# Minibinder variants against a peptidyl-prolyl cis-trans isomerase

Target, peptidyl-prolyl cis-trans isomerase: MSNQGKKVKTHYRGTLDDGTQFDSSYDRGEPLEFTCGAGQMIKGFDAAVVDMQVGEKKTVHIPAADAYGEHNPEMVLTFPAEQVPNIEQIEKGMKLFLSTPSGMPVPAVVIDVTPEAVTLDANHELAGKDLNFDIELVEVEG

Starting minibinder: SSPKEEKEYEELFEELLRKSGVDEEFLRQFLEHMKNQGYSPKEAKEMFKEFYRLYFPYRLPLQ

In silico complex, binder last:
């Protein structure tokens, strides 16, 4: 039976193609809970869980398009230098936050600084990266 | 911010670092941003919980 539409609990370990771990539910000691197939998870992760059995372990490779998406050049933002407070302290590689109109912080990285402007990349840090997940389905409700 | 509010922000930092497992420098910058925007520690906590849900969709929501 498909897990589509059911609440599930999974453990996972996530790595990049070079083997770098970017996350692990085992390290936090609690499984991830979500409604399978409801768009609450990265599409590729969600798809992997749809047909799993409780107790099953699955390793999947999820291309960037199914994960956090490709790097979006529209999220590379340029601000005039006169609009940047404390610009003399801004350096390439520096991490900072922007705010949406609602006040929600958006992480960004300084990718260029000139006397005229500062350029920030506000993409998710995993945008454009393929992900590898070791997934364990621990519980299905319903 | 007042000394009481500053202490509350420090306590919030320790709580969120333990609960979320995010990078320490990242969390410090997040909370400093909230403080600079004039949010109270309580408001900053709720904002971080929403941010965490959106930015780490494969993790359990924070309590």
């Amino acid at each position: 039976m498909s897990n589509q539409g059911k609440k599930v609990k999974t453990h996972y370990r996530g790595t990049l193609d070079d083997g770098t771990q970017f996350d692990s539910s085992y390290d936090r000691g609690e499984p991830l809970e979500f409604t399978c197939g409801a768009g609450q998870m990265i599409k590729g992760f969600d798809a992997a869980v749809v047909d799993m059995q409780v107790g099953e372990k699955k390793t999947v490779h999820i291309p960037a398009a199914d994960a956090y998406g490709e790097h979006n050049p529209e999220m590379v933002l340029t601000f005039p230098a006169e609009q940047v407070p404390n610009i003399e302290q801004i350096e390439k590689g520096m991490k900072l936050f922007l705010s949406t109109p609602s006040g929600m912080p958006v992480p960004a990285v300084v990718i260029d600084v000139t006397p005229e402007a500062v350029t920030l990349d506000a993409n998710h840090e995993l945008a454009g990266k393929d992900l590898n997940f070791d997934i364990e389905l621990v519980e299905v409700e319903g | 911010s007042s000394p009481k509010e500053e202490k509350e922000y420090e306590e919030l930092f320790e709580e969120l670092l333990r609960k979320s497992g995010v990078d320490e420098e990242f969390l410090r910058q997040f909370l400093e941003h909230m403080k600079n925007q004039g949010y109270s520690p309580k408001e900053a906590k709720e904002m971080f919980k929403e941010f965490y849900r959106l930015y780490f969709p494969y993790r359990l929501p924070l309590q």

All structures and binding outcomes below were predicted computationally, and none was measured experimentally.

## 1. Y55H/P57K

In the starting design, binder Tyr55 in helix 3 lay against target Pro107 and His124, with a backbone hydrogen bond to the latter. Binder Pro57, in the following loop, touched target Tyr68. With Y55H/P57K, predicted affinity fell, and the start remained the running best. The variant could not be placed reliably. Either the smaller ring or the loss of proline's rigidity may have been responsible.

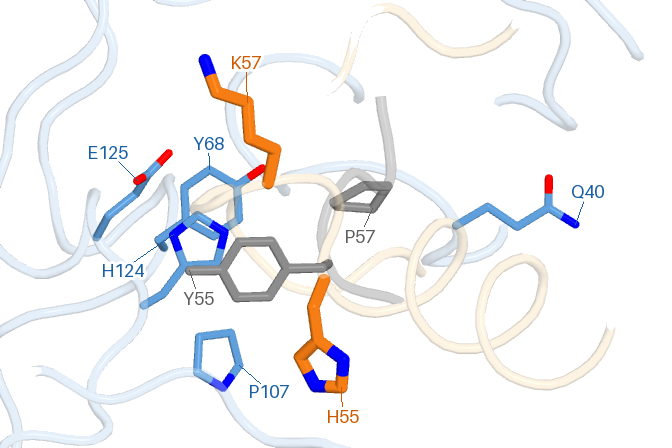
Y55H/P57K overlaid on the earlier pose near target Gln40, Tyr68, Pro107, His124 and Glu125, with old side chains gray, new ones orange and target residues blue. Throughout, dashed lines are the polar contacts of just the one model drawn; the text follows the consensus of the predictions, so the two can differ.

## 2. E50D/R59E

E50D shortened a helix 3 residue that touched target Met104. R59E reversed the charge of a loop residue that formed a salt bridge with target Asp23, close to target Arg28. Predicted affinity fell, and the binding geometry was uncertain. Repulsion from target Asp23 was a plausible cause, although the two mutations were not separated.

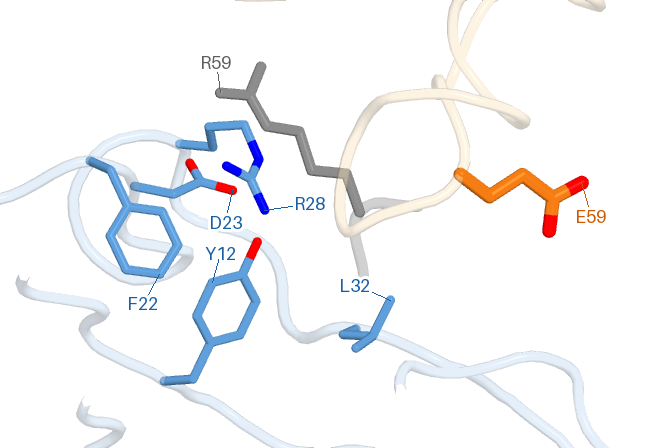
R59E overlaid on the earlier pose near target Tyr12, Phe22, Asp23, Arg28 and Leu32.

## 3. H33F/P57Y

Binder His33 in helix 2 contacted target Phe97 and Pro105 and hydrogen-bonded to target Ser99, while binder Pro57 met target Tyr68. H33F/P57Y brought a fall in predicted affinity, with no dependable model of the complex. Phenylalanine cannot make histidine's side-chain hydrogen bond, but the bulky tyrosine in the loop could also have contributed.

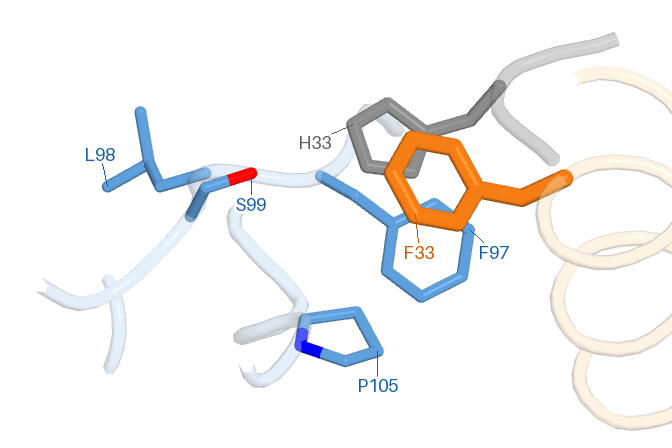
H33F beside target Phe97, Leu98, Ser99 and Pro105.

## 4. R59L

R59L put a hydrophobic side chain in place of the binder arginine paired with target Asp23. Predicted affinity fell. The new contacts could not be assigned, but leucine presumably left that aspartate without a charged partner from the binder.

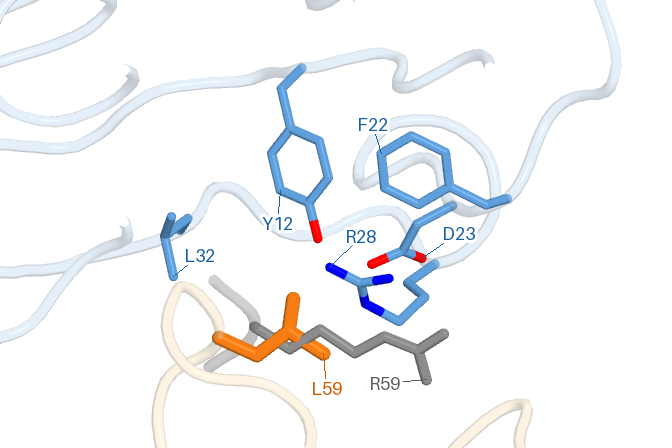
R59L superimposed on the earlier pose, with target Asp23, Arg28 and their neighbors.

## 5. F26M

Binder Phe26 in helix 2 rested against target Phe97 and Pro107. After F26M, predicted affinity was essentially unchanged, and the mutation was not kept. Methionine reached only target Phe97, while binder His33 gained packing with target Ser99 and binder Phe51 with target Phe97. An aromatic ring therefore appeared dispensable here.

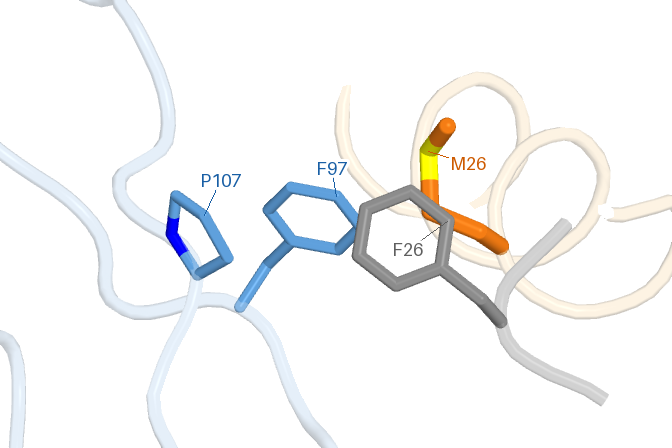
F26M beside target Phe97 and Pro107.

## 6. R59Q

R59Q exchanged the binder's salt-bridge partner for target Asp23 for a neutral, polar residue. Predicted affinity fell below that of the start, and the binder's placement was unresolved. Hydrogen-bonding capacity alone seemed an inadequate substitute for arginine.

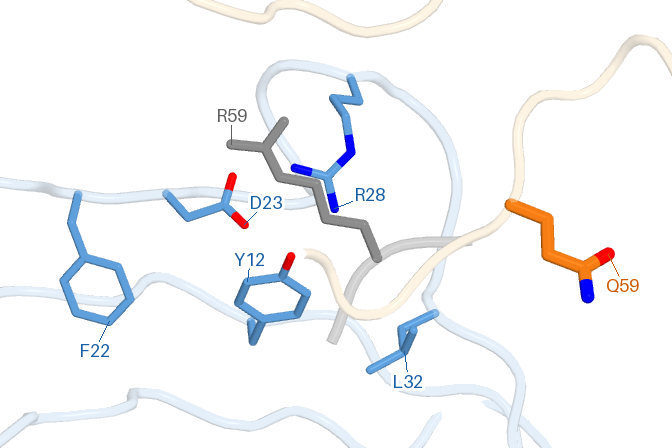
R59Q overlaid on the earlier pose near target Tyr12, Asp23 and Arg28.

## 7. R59N

R59N introduced a shorter amide at the same binder position, facing target Asp23 and Arg28. The result was a fall in predicted affinity, without a trustworthy pose. Any relief of repulsion from target Arg28 apparently failed to repay the loss of the salt bridge.

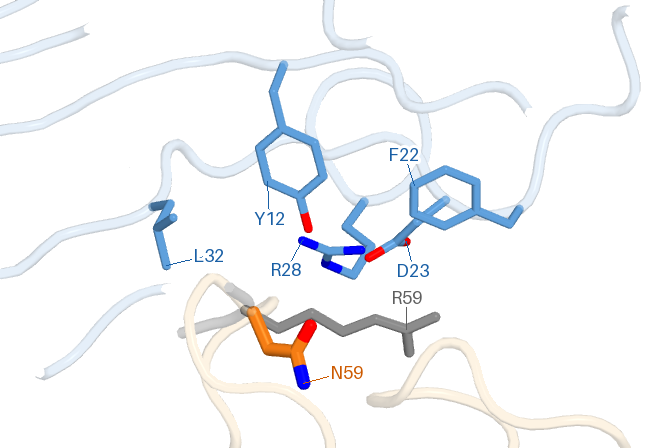
R59N superimposed on the earlier pose near target Tyr12, Asp23 and Arg28.

## 8. L60Q

Binder Leu60, in the C-terminal loop, lay against target Glu33. With L60Q, predicted affinity rose, and this design became the running best. Glutamine contacted target Leu32 instead, and binder Pro57 gained contact with target Ile42. A polar amide may have suited the neighborhood of an acidic residue better than leucine did.

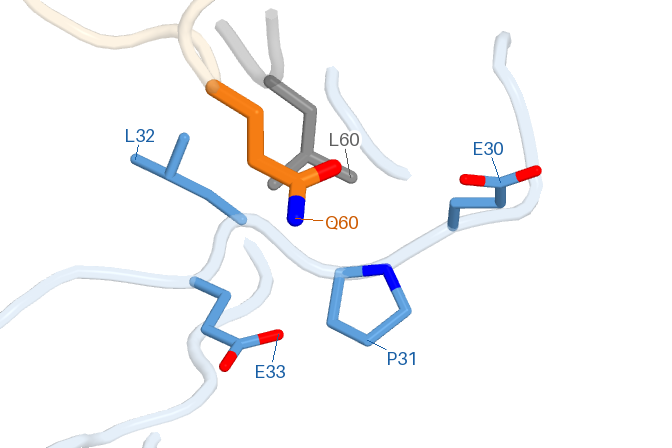
L60Q beside target Glu30, Pro31, Leu32 and Glu33.

## 9. F30Q

F30Q, made with L60Q retained, removed a helix 2 ring that sat against target Phe97 and Pro105. Predicted affinity fell sharply. No reliable complex emerged, suggesting that this nonpolar patch needed a hydrophobic partner at binder position 30.

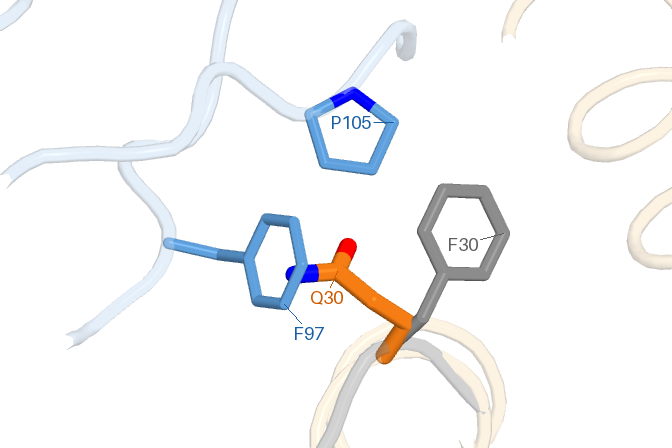
F30Q overlaid on the earlier pose beside target Phe97 and Pro105.

## 10. R59H

In the running best, binder Arg59 paired with target Asp23 and also leaned against target Arg28. R59H caused a large fall in predicted affinity and left the pose uncertain. Histidine, shorter and mostly neutral, probably could not reproduce either interaction.

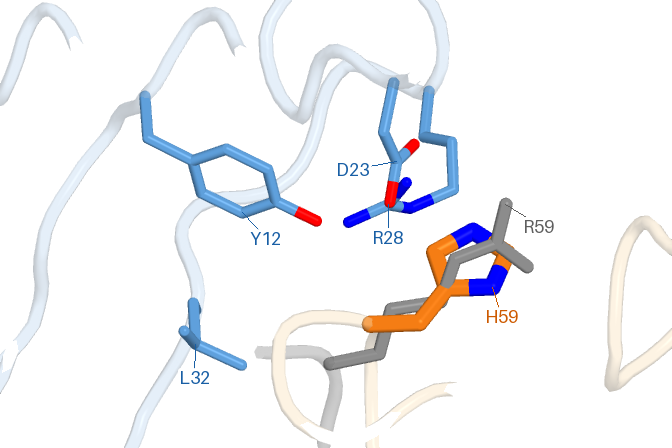
R59H overlaid on the earlier pose near target Tyr12, Asp23, Arg28 and Leu32.

## 11. L54V

L54V trimmed a helix 3 residue that only grazed target Tyr68. Predicted affinity held about level, so the running best was retained. Valine made no consistent target contact. Binder Phe51 gained contact with target Phe97, and binder Pro57 lost its contact with target Ile42. Position 54 appeared peripheral to the interface.

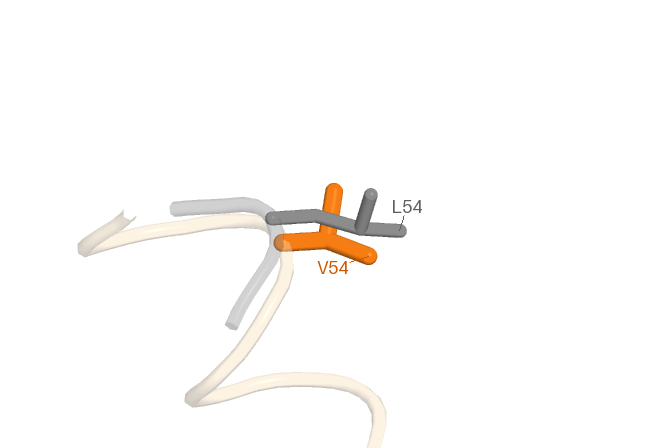
L54V, with no target residue near enough to be shown.

## 12. Q37M

Binder Gln37 in helix 2 made marginal contact with target Ser99. Predicted affinity fell with Q37M. Methionine's contact was equally marginal, but binder Gln29 lost its hydrogen bond to the target Lys95 backbone, and binder Met47 and Phe51 lost contact with target Met104. Binder Tyr58 gained contact with target Ile42. The penalty may have been indirect, as the local contacts did not explain it.

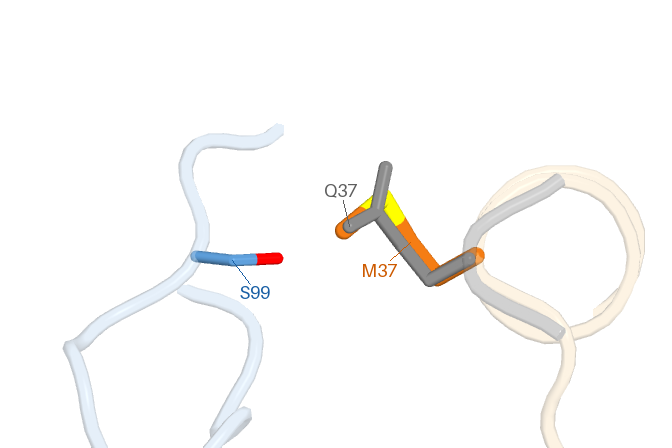
Q37M beside target Ser99.

## 13. F51W

F51W enlarged a helix 3 ring that contacted target Met104 and Pro107. Predicted affinity fell, and the variant had no well-defined placement. The indole may have been too bulky for the space between the helix and this target surface.

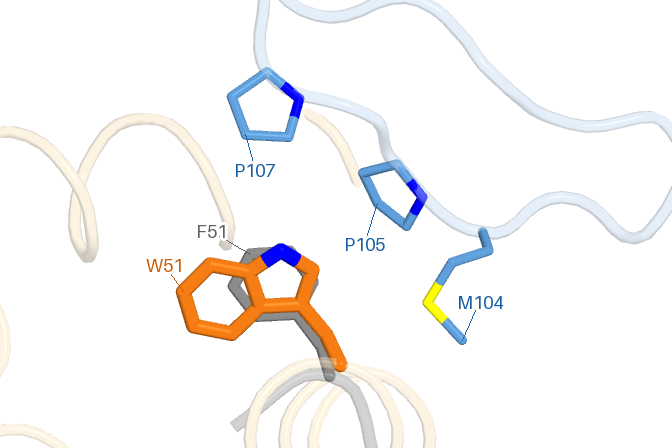
F51W beside target Met104, Pro105 and Pro107.

## 14. Q29A/Y58L

Binder Gln29 in helix 2 touched target Phe97 and hydrogen-bonded to the target Lys95 backbone. Binder Tyr58, in the loop, sat among target Tyr12, Phe22, Asp23, Tyr68 and Phe133. With Q29A/Y58L, predicted affinity rose substantially, and both mutations joined L60Q in the running best.

Binder Ala29 still touched target Phe97. Binder Leu58 made a backbone hydrogen bond to target Tyr12 and nestled among target Tyr12, Leu32, Met41, Phe45 and Phe133. Target Lys95 gained a salt bridge with binder Asp23 and a hydrogen bond from its backbone to binder Glu25, although some contacts elsewhere were lost. Leucine may have fitted the hydrophobic pocket better, and alanine may have let helix 2 settle differently, but neither mutation was tested alone.

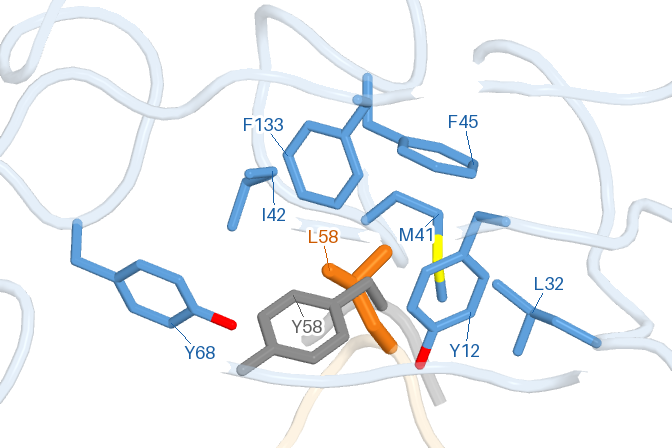
Y58L among target Tyr12, Leu32, Met41, Ile42, Phe45, Tyr68 and Phe133.

## 15. L58Y/R59L

L58Y/R59L restored tyrosine where binder Leu58 occupied the pocket around target Tyr12 and Phe45, and removed the arginine paired with target Asp23. Predicted affinity fell steeply, and the contacts could not be modelled with confidence. R59L alone had been unfavorable in design 4, so the fall could not be assigned specifically to the tyrosine.

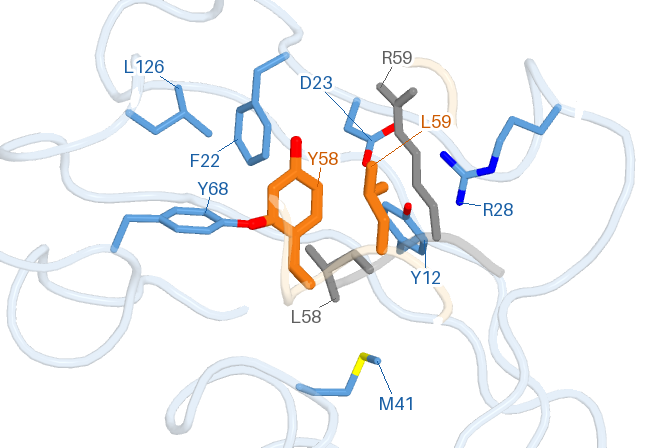
L58Y/R59L near target Tyr12, Phe22, Asp23, Arg28, Met41, Tyr68 and Leu126.

## 16. H33M

Binder His33 now touched target Phe97, Leu98, Ser99 and Pro105, hydrogen-bonding to that serine and to the target Phe97 backbone. H33M produced a large fall in predicted affinity. Methionine touched the same residues but made neither hydrogen bond, implying that the polar interactions accounted for much of histidine's value.

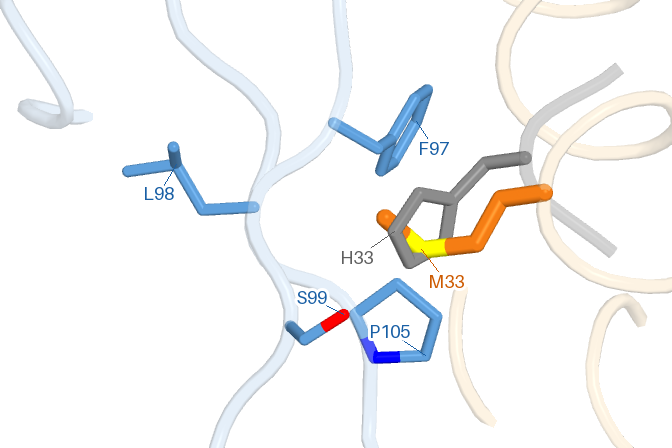
H33M beside target Phe97, Leu98, Ser99 and Pro105.

## 17. Y55H

Y55H, this time alone, replaced a binder tyrosine that contacted target Pro107 and His124 and hydrogen-bonded to the target Glu125 backbone. Predicted affinity fell markedly. Histidine kept the packing and backbone hydrogen bond with target His124, but lost target Pro107 and bonded to target Glu125 through that residue's side chain instead. Binder Glu25 also lost its hydrogen bond to target Lys95. Tyrosine's longer reach was probably needed to span this site.

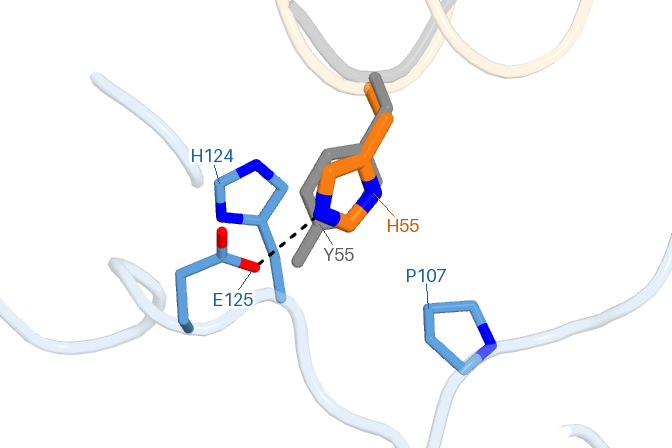
Y55H beside target Pro107, His124 and Glu125.

## 18. F26L

F26L placed a branched aliphatic side chain where the binder's ring touched target Phe97 and Pro107. Predicted affinity rose, making this design the running best. Leucine contacted target Lys95 and Phe97. Elsewhere, binder Gln60 gained contact with target Leu32, while binder Met47 and Phe51 parted from target Pro105 and Met104, respectively. Since methionine had been neutral in an earlier background, leucine's compact shape may have mattered more than removal of the ring.

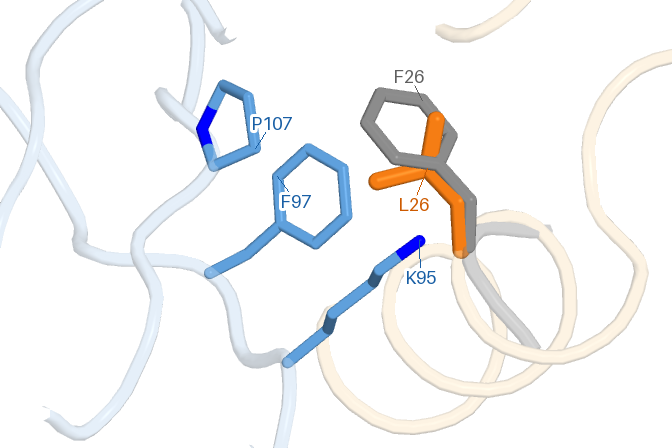
F26L beside target Lys95, Phe97 and Pro107.

## 19. R59K

R59K changed the binder residue that engaged target Asp23 and Arg28 while preserving its positive charge. Predicted affinity fell far below that of the running best. Lysine formed no salt bridge and only brushed target Arg28 and Leu32. Among other shifts, binder His33 lost packing with target Ser99 and Pro105. The site seemed to require arginine's length and flat guanidinium group as well as its charge.

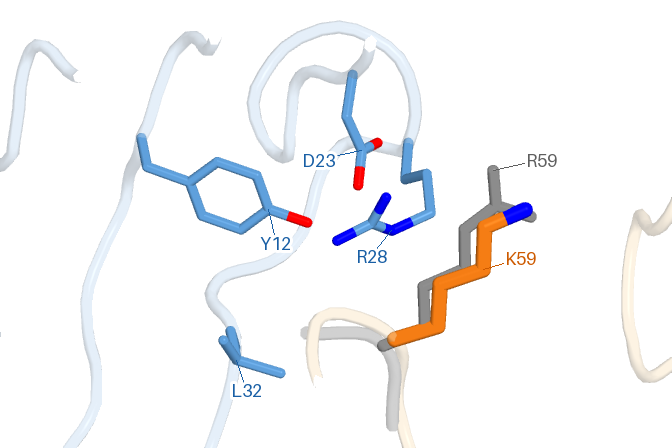
R59K near target Tyr12, Asp23, Arg28 and Leu32.

## Final design and target preferences

Design 18, carrying F26L/Q29A/Y58L/L60Q, ranked best overall, with a confidently modelled interface and predicted affinity far above that of the start.

Final sequence: SSPKEEKEYEELFEELLRKSGVDEELLRAFLEHMKNQGYSPKEAKEMFKEFYRLYFPLRQPLQ

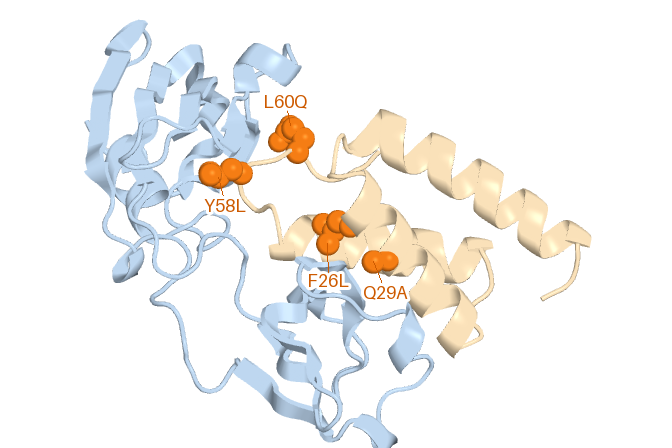
The whole final complex, with the target pale blue, the binder pale orange and side chains that differ from the start shown as orange spheres.

The predictions favored a binder that engaged the target through both its helices and its C-terminal loop. On the helices, they favored nonpolar binder residues around target Phe97, Pro105 and Pro107: leucine at 26 and phenylalanine at 30 and 51. They also favored rings that combined packing with hydrogen bonds, namely binder His33 at target Phe97 and Ser99, and binder Tyr55 between target Pro107, His124 and Glu125.

In the loop, the clearest preference was for binder Arg59 opposite target Asp23, which no tested replacement matched. Polar glutamine was preferred to leucine at binder position 60, beside target Leu32 and Glu33. Binder Leu58, in the pocket lined by target Tyr12, Leu32, Phe45 and Phe133, was favored jointly with a small alanine at binder position 29.

The predictions argued against replacing binder Arg59, even with lysine, and against putting a polar residue at 30, removing the hydrogen bonds at 33, introducing methionine at 37, enlarging the ring at 51 or shrinking the ring at 55.